Student: The target is a lipoprotein with a Yx(FWY)xxD motif, from Acidimicrobiia.

Target sequence: MTFSTTSVAGLGTVVVDGAGRTVYILTTGDHTNVPCDDASGCTKAWPDLPLPDGVTSAKAGTGIDASLLGTKKLADGETYPTYNGWLMYEFAGDGGPGQGKGQGIHSFGGTWYALMANGNPVSGGGAAATSPTTGAASSGAGTPGY

Starting binder: GPPLSEEEREEEEMLRDFMSIMDEMLRKGVLSPRLFLEFLRYLRERNPRLFRRFFERYYRRIFLRR

Predicted structure:
């Protein structure tokens, strides 16, 4: 499984999976994964990306910092790739590669963000992270140390 | 009355989470009939009460074109 980057309108350059689909992470705004599992139904809306049988690591494609790729074995017995510690998911509402329609959605206990090549969540992808309206501003400090 | 069982609490969480995601996907125009039926199939197996509730809430908006 190879991760790469691509440009997505409104999000900039973001991480994509081996099918070219934008990947998302789920967080409450700290550097901590919020669980997304089959028991909650979360993976029906946000499909997970287990490594295939016999594959022990993901590969870095175009624009990926290989030092940020890792793995995590979860309680379901599957091994999952991580990028800068983030578990990564697709969004079922994206119709195919090059879309980013999951950005800023608040569901399943957190907010969903695409990832930048530096391994930080895309900030400012709509007003969803901290406010039901526009007005809450994230830090703008040079693509903040995400 | 008795407190909610762990299963009942999980069902209420599933209600809130699926309502939130379905509403967001409708707002974004990305909840296709096919995807909606996949969600309903999942709910029917996991929680028939939620299945009926989501069918009634979303059917007209998805199949009767807005």
């Amino acid at each position: 499984m190879t991760f790469s980057t691509t440009s997505v309108a409104g999000l900039g350059t973001v991480v994509v999976d081996g099918a070219g689909r934008t990947v998302y992470i789920l967080t409450t705004g700290d550097h901590t994964n919020v669980p997304c599992d089959d028991a909650s139904g979360c993976t029906k809306a946000w499909p997970d990306l287990p490594l295939p049988d016999g594959v022990t690591s993901a590969k870095a494609g175009t624009g990926i910092d290989a030092s940020l790729l890792g793995t995590k074995k979860l309680a379901d017995g599957e091994t999952y790739p991580t990028y800068n510690g983030w578990l990564m998911y697709e969004f079922a509402g994206d119709g195919g590669p090059g879309q980013g329609k999951g950005q800023g959605i608040h569901s399943f206990g957190g907010t969903w963000y695409a990832l930048m090549a530096n391994g930080n969540p895309v900030s400012g992808g709509g007003a969803a992270a901290t406010s039901p309206t526009t007005g809450a501003a994230s830090s703008g400090a040079g693509t903040p140390g995400y | 009355g008795p407190p909610l069982s762990e299963e009942e609490r999980e069902e209420e969480e599933m209600l809130r989470d699926f309502m939130s995601i379905m509403d967001e996907m409708l707002r974004k125009g990305v909840l296709s009939p096919r995807l909606f039926l996949e969600f309903l199939r999942y709910l029917r197996e996991r929680n028939p009460r939620l299945f009926r509730r989501f069918f009634e809430r979303y059917y007209r908006r998805i199949f009767l074109r807005r």

A model's predictions, not measurements, supply every structure and outcome here.

The first design changes the binder with S20N. What happens?

Tutor: S20, in helix 1, hydrogen-bonds to the backbone of target H106. The design ranks about the same. N20 only grazes target H106 and S107, suggesting that the serine's bond is dispensable here. The starting binder remains the template, the best design so far, on which each change is made and judged.

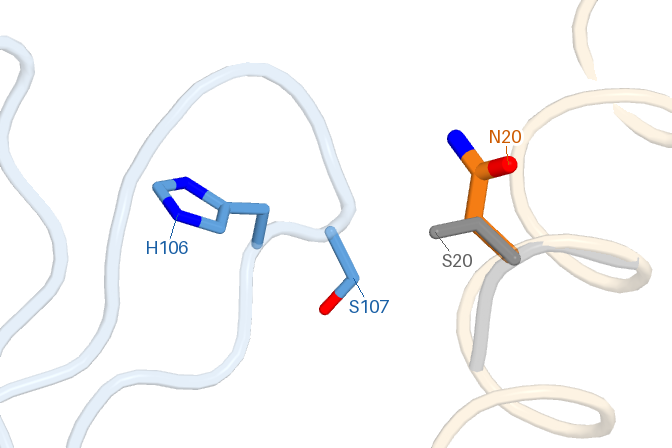
S20N beside target H106 and S107, with the old side chain gray, the new one orange and target residues blue. Throughout, dashed lines are the polar contacts of just the one model drawn; the text follows the consensus of the predictions, so the two can differ.

Student: What about F18Y?

Tutor: F18, also in helix 1, rests against target G41. This is a far poorer predicted binder, and it cannot be placed reliably on the target. Tyrosine adds only a hydroxyl, which may be hard to accommodate among this template's surrounding side chains.

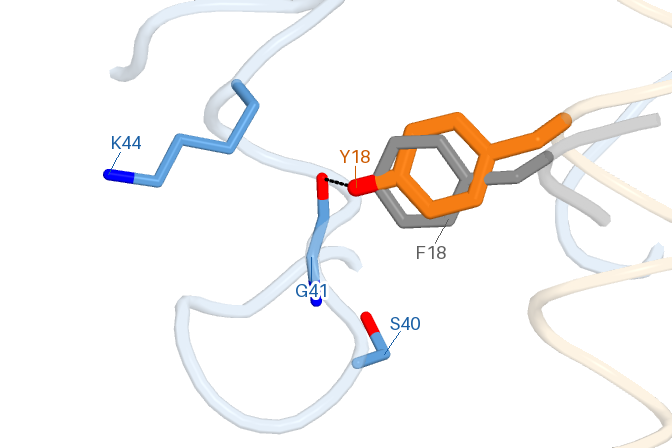
F18Y with target S40, G41 and K44.

Student: And F18L, at the same position?

Tutor: Replacing the ring over target G41 with leucine ranks far worse. L18 touches target F108 instead. Binder F39 shifts from target A45 to G41, and binder E38 gains a salt bridge to target K44. Glycine leaves its backbone exposed, and a flat ring probably covers it better than a branched chain does.

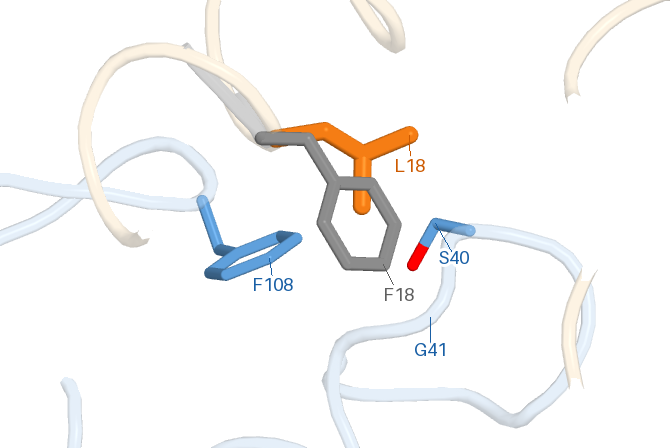
F18L with target S40, G41 and F108.

Student: How does I21L fare?

Tutor: I21, in helix 1, nestles among target W46, I105, S107 and F108. The ranking is essentially unchanged. L21 reaches the same residues, so this largely hydrophobic patch seems to accept either isomer. The template keeps I21.

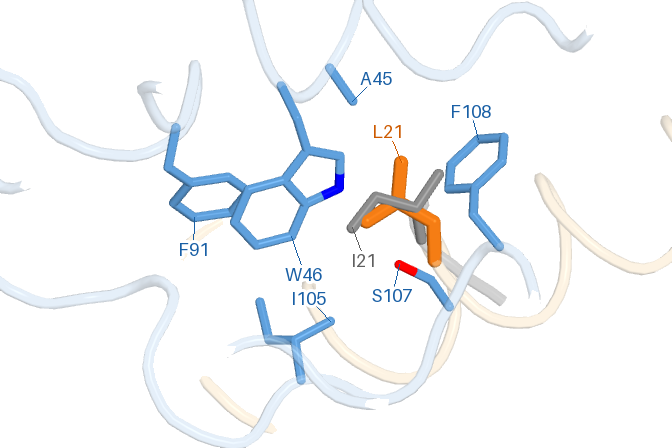
I21L among target A45, W46, F91, I105, S107 and F108.

Student: What if G1S accompanies F18Y?

Tutor: G1, at the binder's tip, has no lasting target contact, while F18 lies on target G41. The pair underperforms badly in silico. S1 stays free, and Y18 touches target G41 and hydrogen-bonds to its backbone. Those contacts don't explain the drop, though it matches that of F18Y alone.

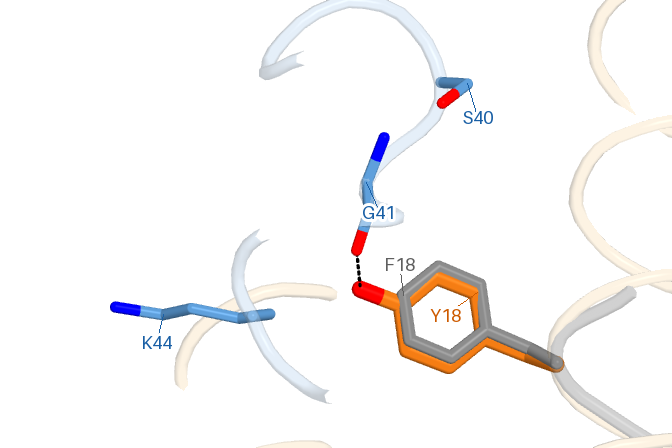
F18Y near target S40, G41 and K44.

Student: What does F18S do?

Tutor: It trades the ring on target G41 for a small polar group, and is predicted to impair binding severely. No dependable arrangement emerges. Serine presumably covers too little of that surface.

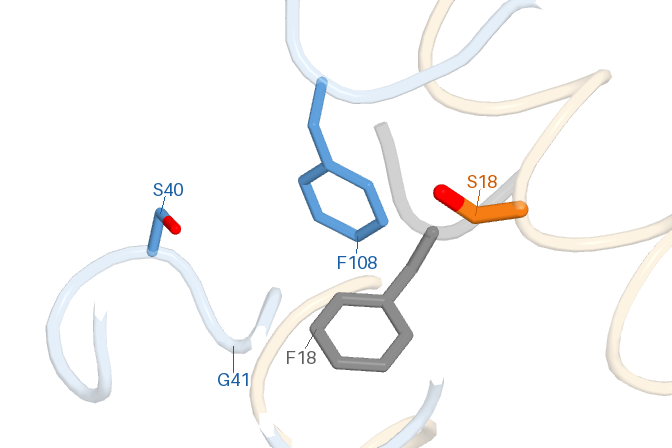
F18S with target S40, G41 and F108.

Student: How about E24N with Y42I?

Tutor: E24, in helix 1, leans on target I105. Y42, in helix 2, touches target G41 and K44 and hydrogen-bonds to the backbones of target D38 and G41. The design ranks far worse. The binder sits differently, with N24 at target D48 and P50, and I42 against target P97. Either change could have unsettled the original fit.

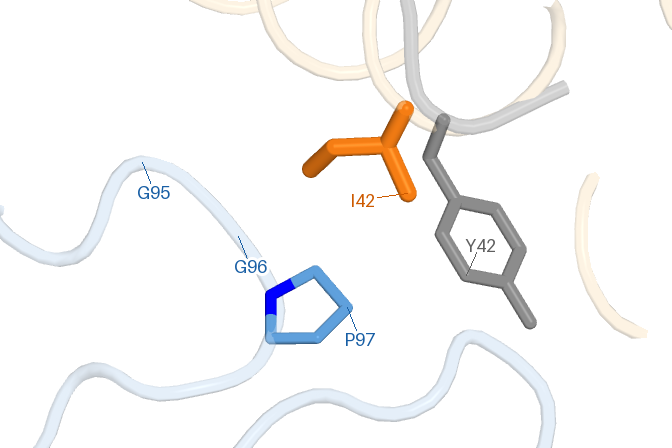
Y42I near target G95, G96 and P97, with the old binder laid onto the new pose.

Student: And M14F with F18E?

Tutor: In helix 1, M14 touches target S40 and F18 touches target G41. The combination is computed to be highly unfavorable, and its placement is uncertain. Burying a charge where the ring lay is probably costly, but M14F may contribute too.

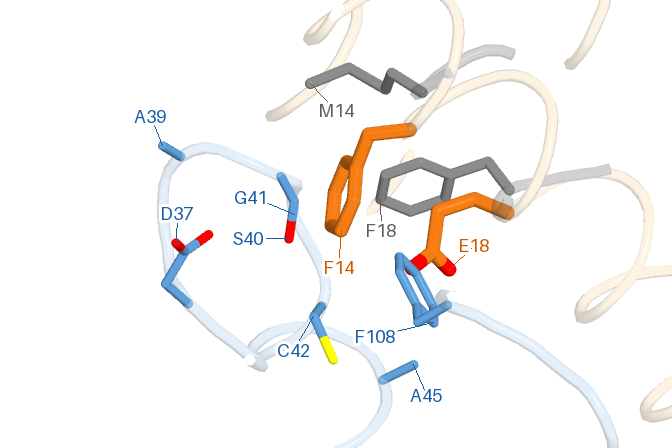
M14F and F18E laid onto the earlier pose, near target S40, G41 and F108.

Student: What comes of L35V plus F39L?

Tutor: Both lie in helix 2, L35 against target A92 and F39 against target K44 and A45. This design ranks worse. V35 keeps its contact, but L39 scarcely reaches its partners, and binder V30 loses target F91 and G93. Shrinking both side chains may loosen this face, although their effects can't be separated.

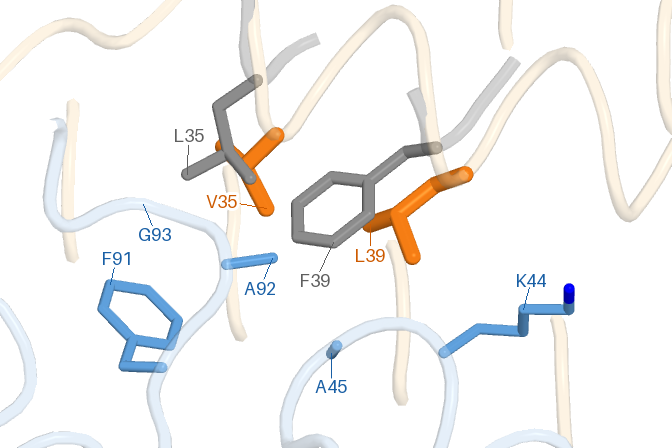
L35V and F39L near target K44, A45 and A92, with the old binder laid onto the new pose.

Student: What about Y42P?

Tutor: This removes the tyrosine that engages target D38, G41 and K44. The result is a much poorer predicted binder. It adopts another pose, in which P42 just brushes target H106. Proline cannot make the tyrosine's hydrogen bonds and may also distort helix 2.

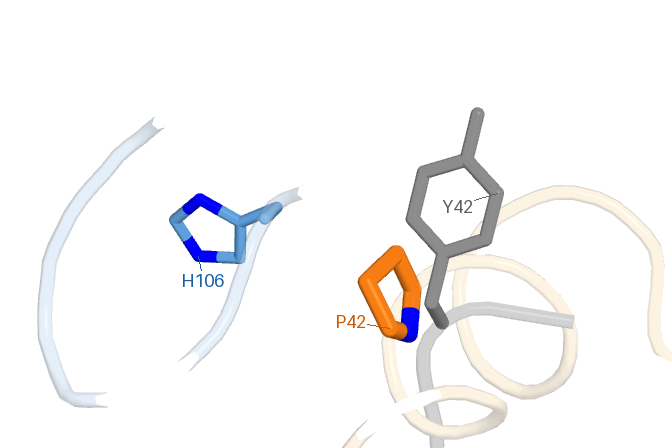
Y42P near target H106, with the old binder laid onto the new pose.

Student: And D17G?

Tutor: D17, in helix 1, lies against target F108. The change is predicted to impair binding greatly, leaving no trustworthy picture of the complex. Glycine removes the side chain and tends to destabilize helices, and either could matter.

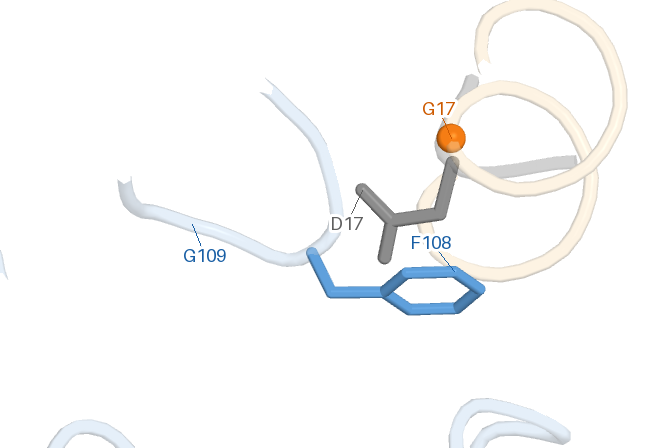
D17G laid onto the earlier pose, beside target F108 and G109.

Student: What happens with E38L?

Tutor: E38, in helix 2, makes no consistent contact with the target. This design outperforms the template in silico and replaces it. L38 only skims target K44 and A92, but other contacts shift. Binder M14 gains target G41, binder I21 trades target W46 for F91, and binder E24 hydrogen-bonds to the backbone of target H106. Leucine may help the helices settle, so the benefit could be largely indirect.

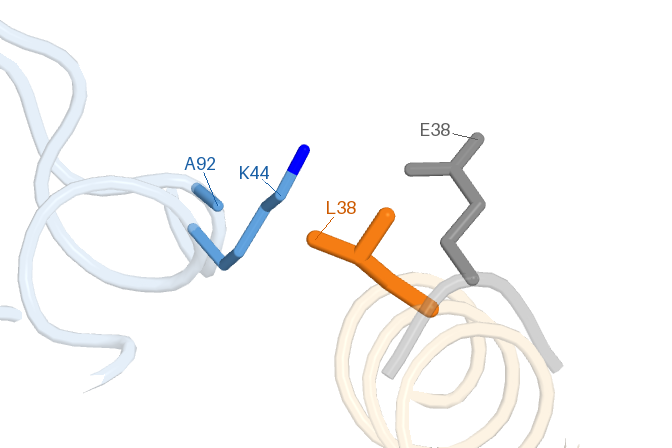
E38L with target K44 and A92.

Student: With L38 carried forward, what does L35F do?

Tutor: Binder L35 now touches target F91, A92 and G93. The change is computed to be unfavorable. F35 meets the same residues, so the contacts offer no explanation, though the larger, stiffer ring may fit less comfortably.

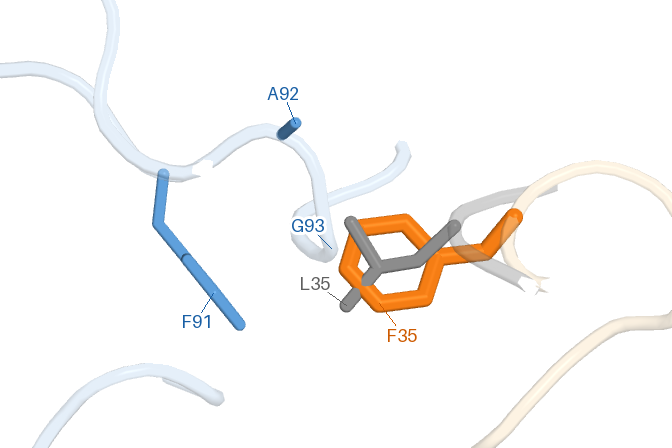
L35F with target F91, A92 and G93.

Student: How about F18Y together with F39L?

Tutor: In this template, F18 touches target G41 and F108, and F39 touches target A45. The pair is predicted to improve binding, and both changes join the template. Y18 keeps the ring's contacts and hydrogen-bonds to the backbone of target G41. L39 reaches target K44 and A45, binder L38 settles against K44 too, and binder L31 gains a backbone hydrogen bond to target K101.

Both changes appear earlier in poorer designs, so context evidently matters. Perhaps the smaller L39 makes room for the hydroxyl, or L38 alters the fit. Neither change is tried alone on this template, so neither gets sole credit.

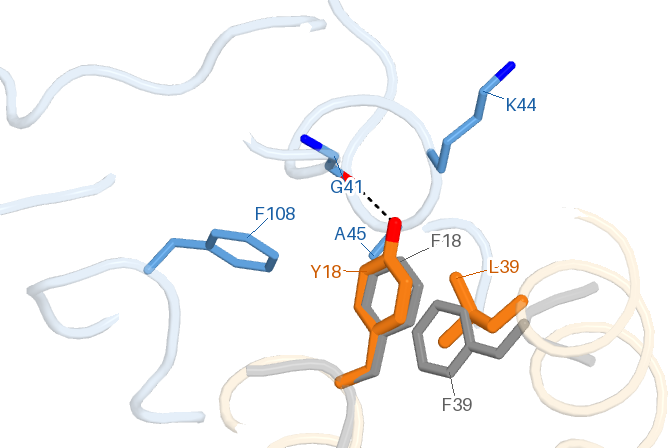
F18Y and F39L with target G41, K44, A45 and F108.

Student: What follows from E11V and M14Q?

Tutor: E11, in helix 1, has no regular target partner, while M14 covers target S40 and G41. The design ranks far worse. V11 stays off the target, and Q14 hydrogen-bonds to the backbones of target A39 and S40, but binder D17, L38 and L39 lose contact with target S107, K44 and A45, respectively. The new bonds may not repay the lost packing, though valine could also weaken the helix.

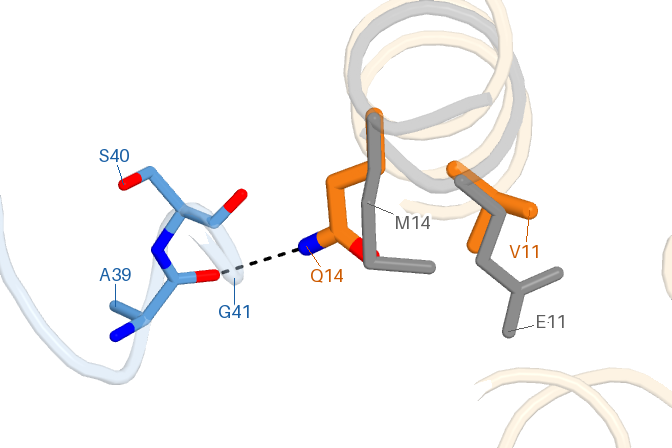
M14Q and E11V, with target A39, S40 and G41.

Student: And L35K?

Tutor: L35 sits over target F91, A92 and G93. Lysine there makes a far poorer predicted binder, with no well-defined position on the target. This largely nonpolar patch probably offers little to compensate a buried charge.

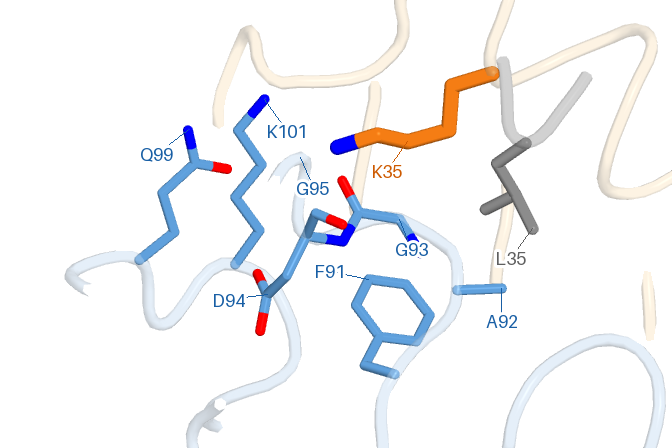
L35K laid onto the earlier pose, near target F91, A92, G93 and K101.

Student: What does E24D do?

Tutor: E24 lies along target I105 and bonds to the backbone of target H106. The change is computed to be strongly unfavorable. D24 hardly reaches either, and binder L39 loses target K44. Aspartate keeps the charge but is one carbon shorter, so reach seems important.

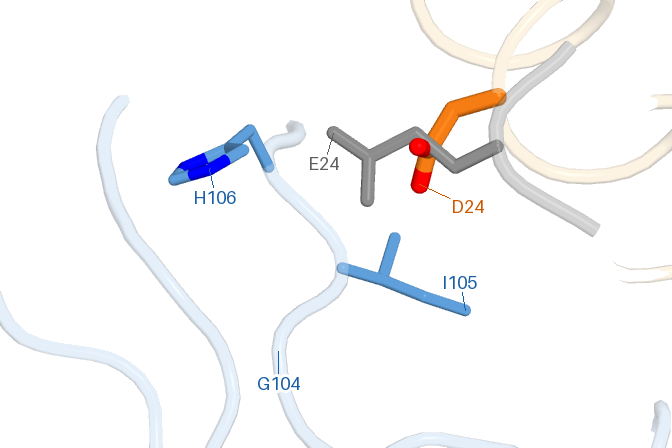
E24D with target G104, I105 and H106.

Student: And E24K?

Tutor: The same contacts with target I105 and H106 are at stake. This design underperforms by a wide margin in silico and cannot be positioned with confidence. Lysine has length but cannot accept a hydrogen bond as glutamate does, suggesting that the site needs both properties.

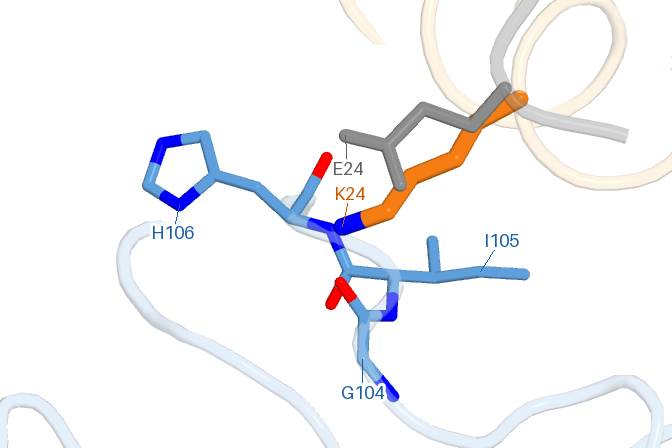
E24K laid onto the earlier pose, beside target G104, I105 and H106.

Student: What about S20N with M25Q?

Tutor: S20 bonds to the backbone of target H106, and M25, further along helix 1, touches target F91 and K101. The pair ranks far worse and yields no reliable complex. Since S20N alone is neutral in the starting binder, suspicion falls on the polar glutamine beside target F91. The template has since changed, however, so that remains an inference.

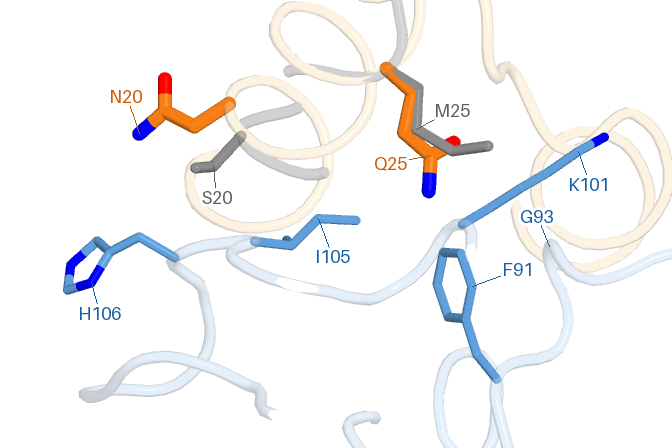
M25Q and S20N laid onto the earlier pose, near target F91, K101 and H106.

Student: Which design is best overall?

Tutor: The one carrying E38L, F18Y and F39L. It ranks far better than the start, and its interface is predicted with confidence.

Final sequence: GPPLSEEEREEEEMLRDYMSIMDEMLRKGVLSPRLFLLLLRYLRERNPRLFRRFFERYYRRIFLRR

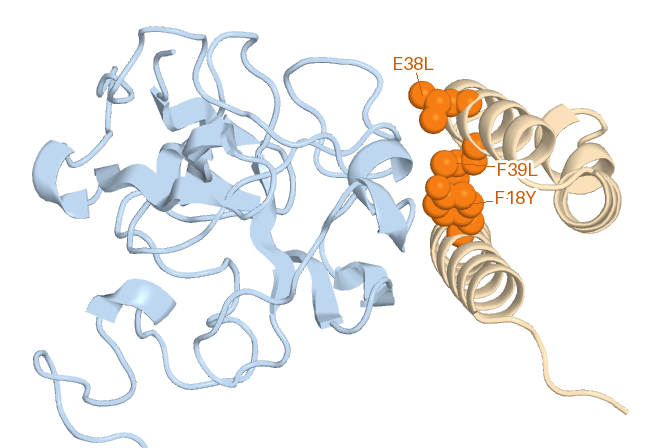
The whole final complex, with the target pale blue, the binder pale orange and side chains that differ from the start as orange spheres.

Student: So what does this target want from a binder?

Tutor: The predictions favor close nonpolar packing, supported by hydrogen bonds to the target's backbone. On binder helix 1, that means an aromatic ring at 18 over target G41, with tyrosine favored only alongside L38 and L39. Position 21 takes isoleucine or leucine near target I105, and 24 favors glutamate, which reaches target H106. Binder D17 is best kept against target F108. Binder M14 and M25 also seem worth keeping, though that evidence comes from paired changes.

On binder helix 2, the predictions favor leucine at 35 over target F91, A92 and G93, with leucines at 38 and 39 and tyrosine at 42 around target K44.

They disfavor losing the binder's ring at 18, placing glycine at 17 or proline at 42, adding bulk or positive charge at 35, and shortening the side chain or reversing its charge at 24. An extra hydrogen bond is not enough to improve predicted binding, and the packing around it apparently has to fit as well.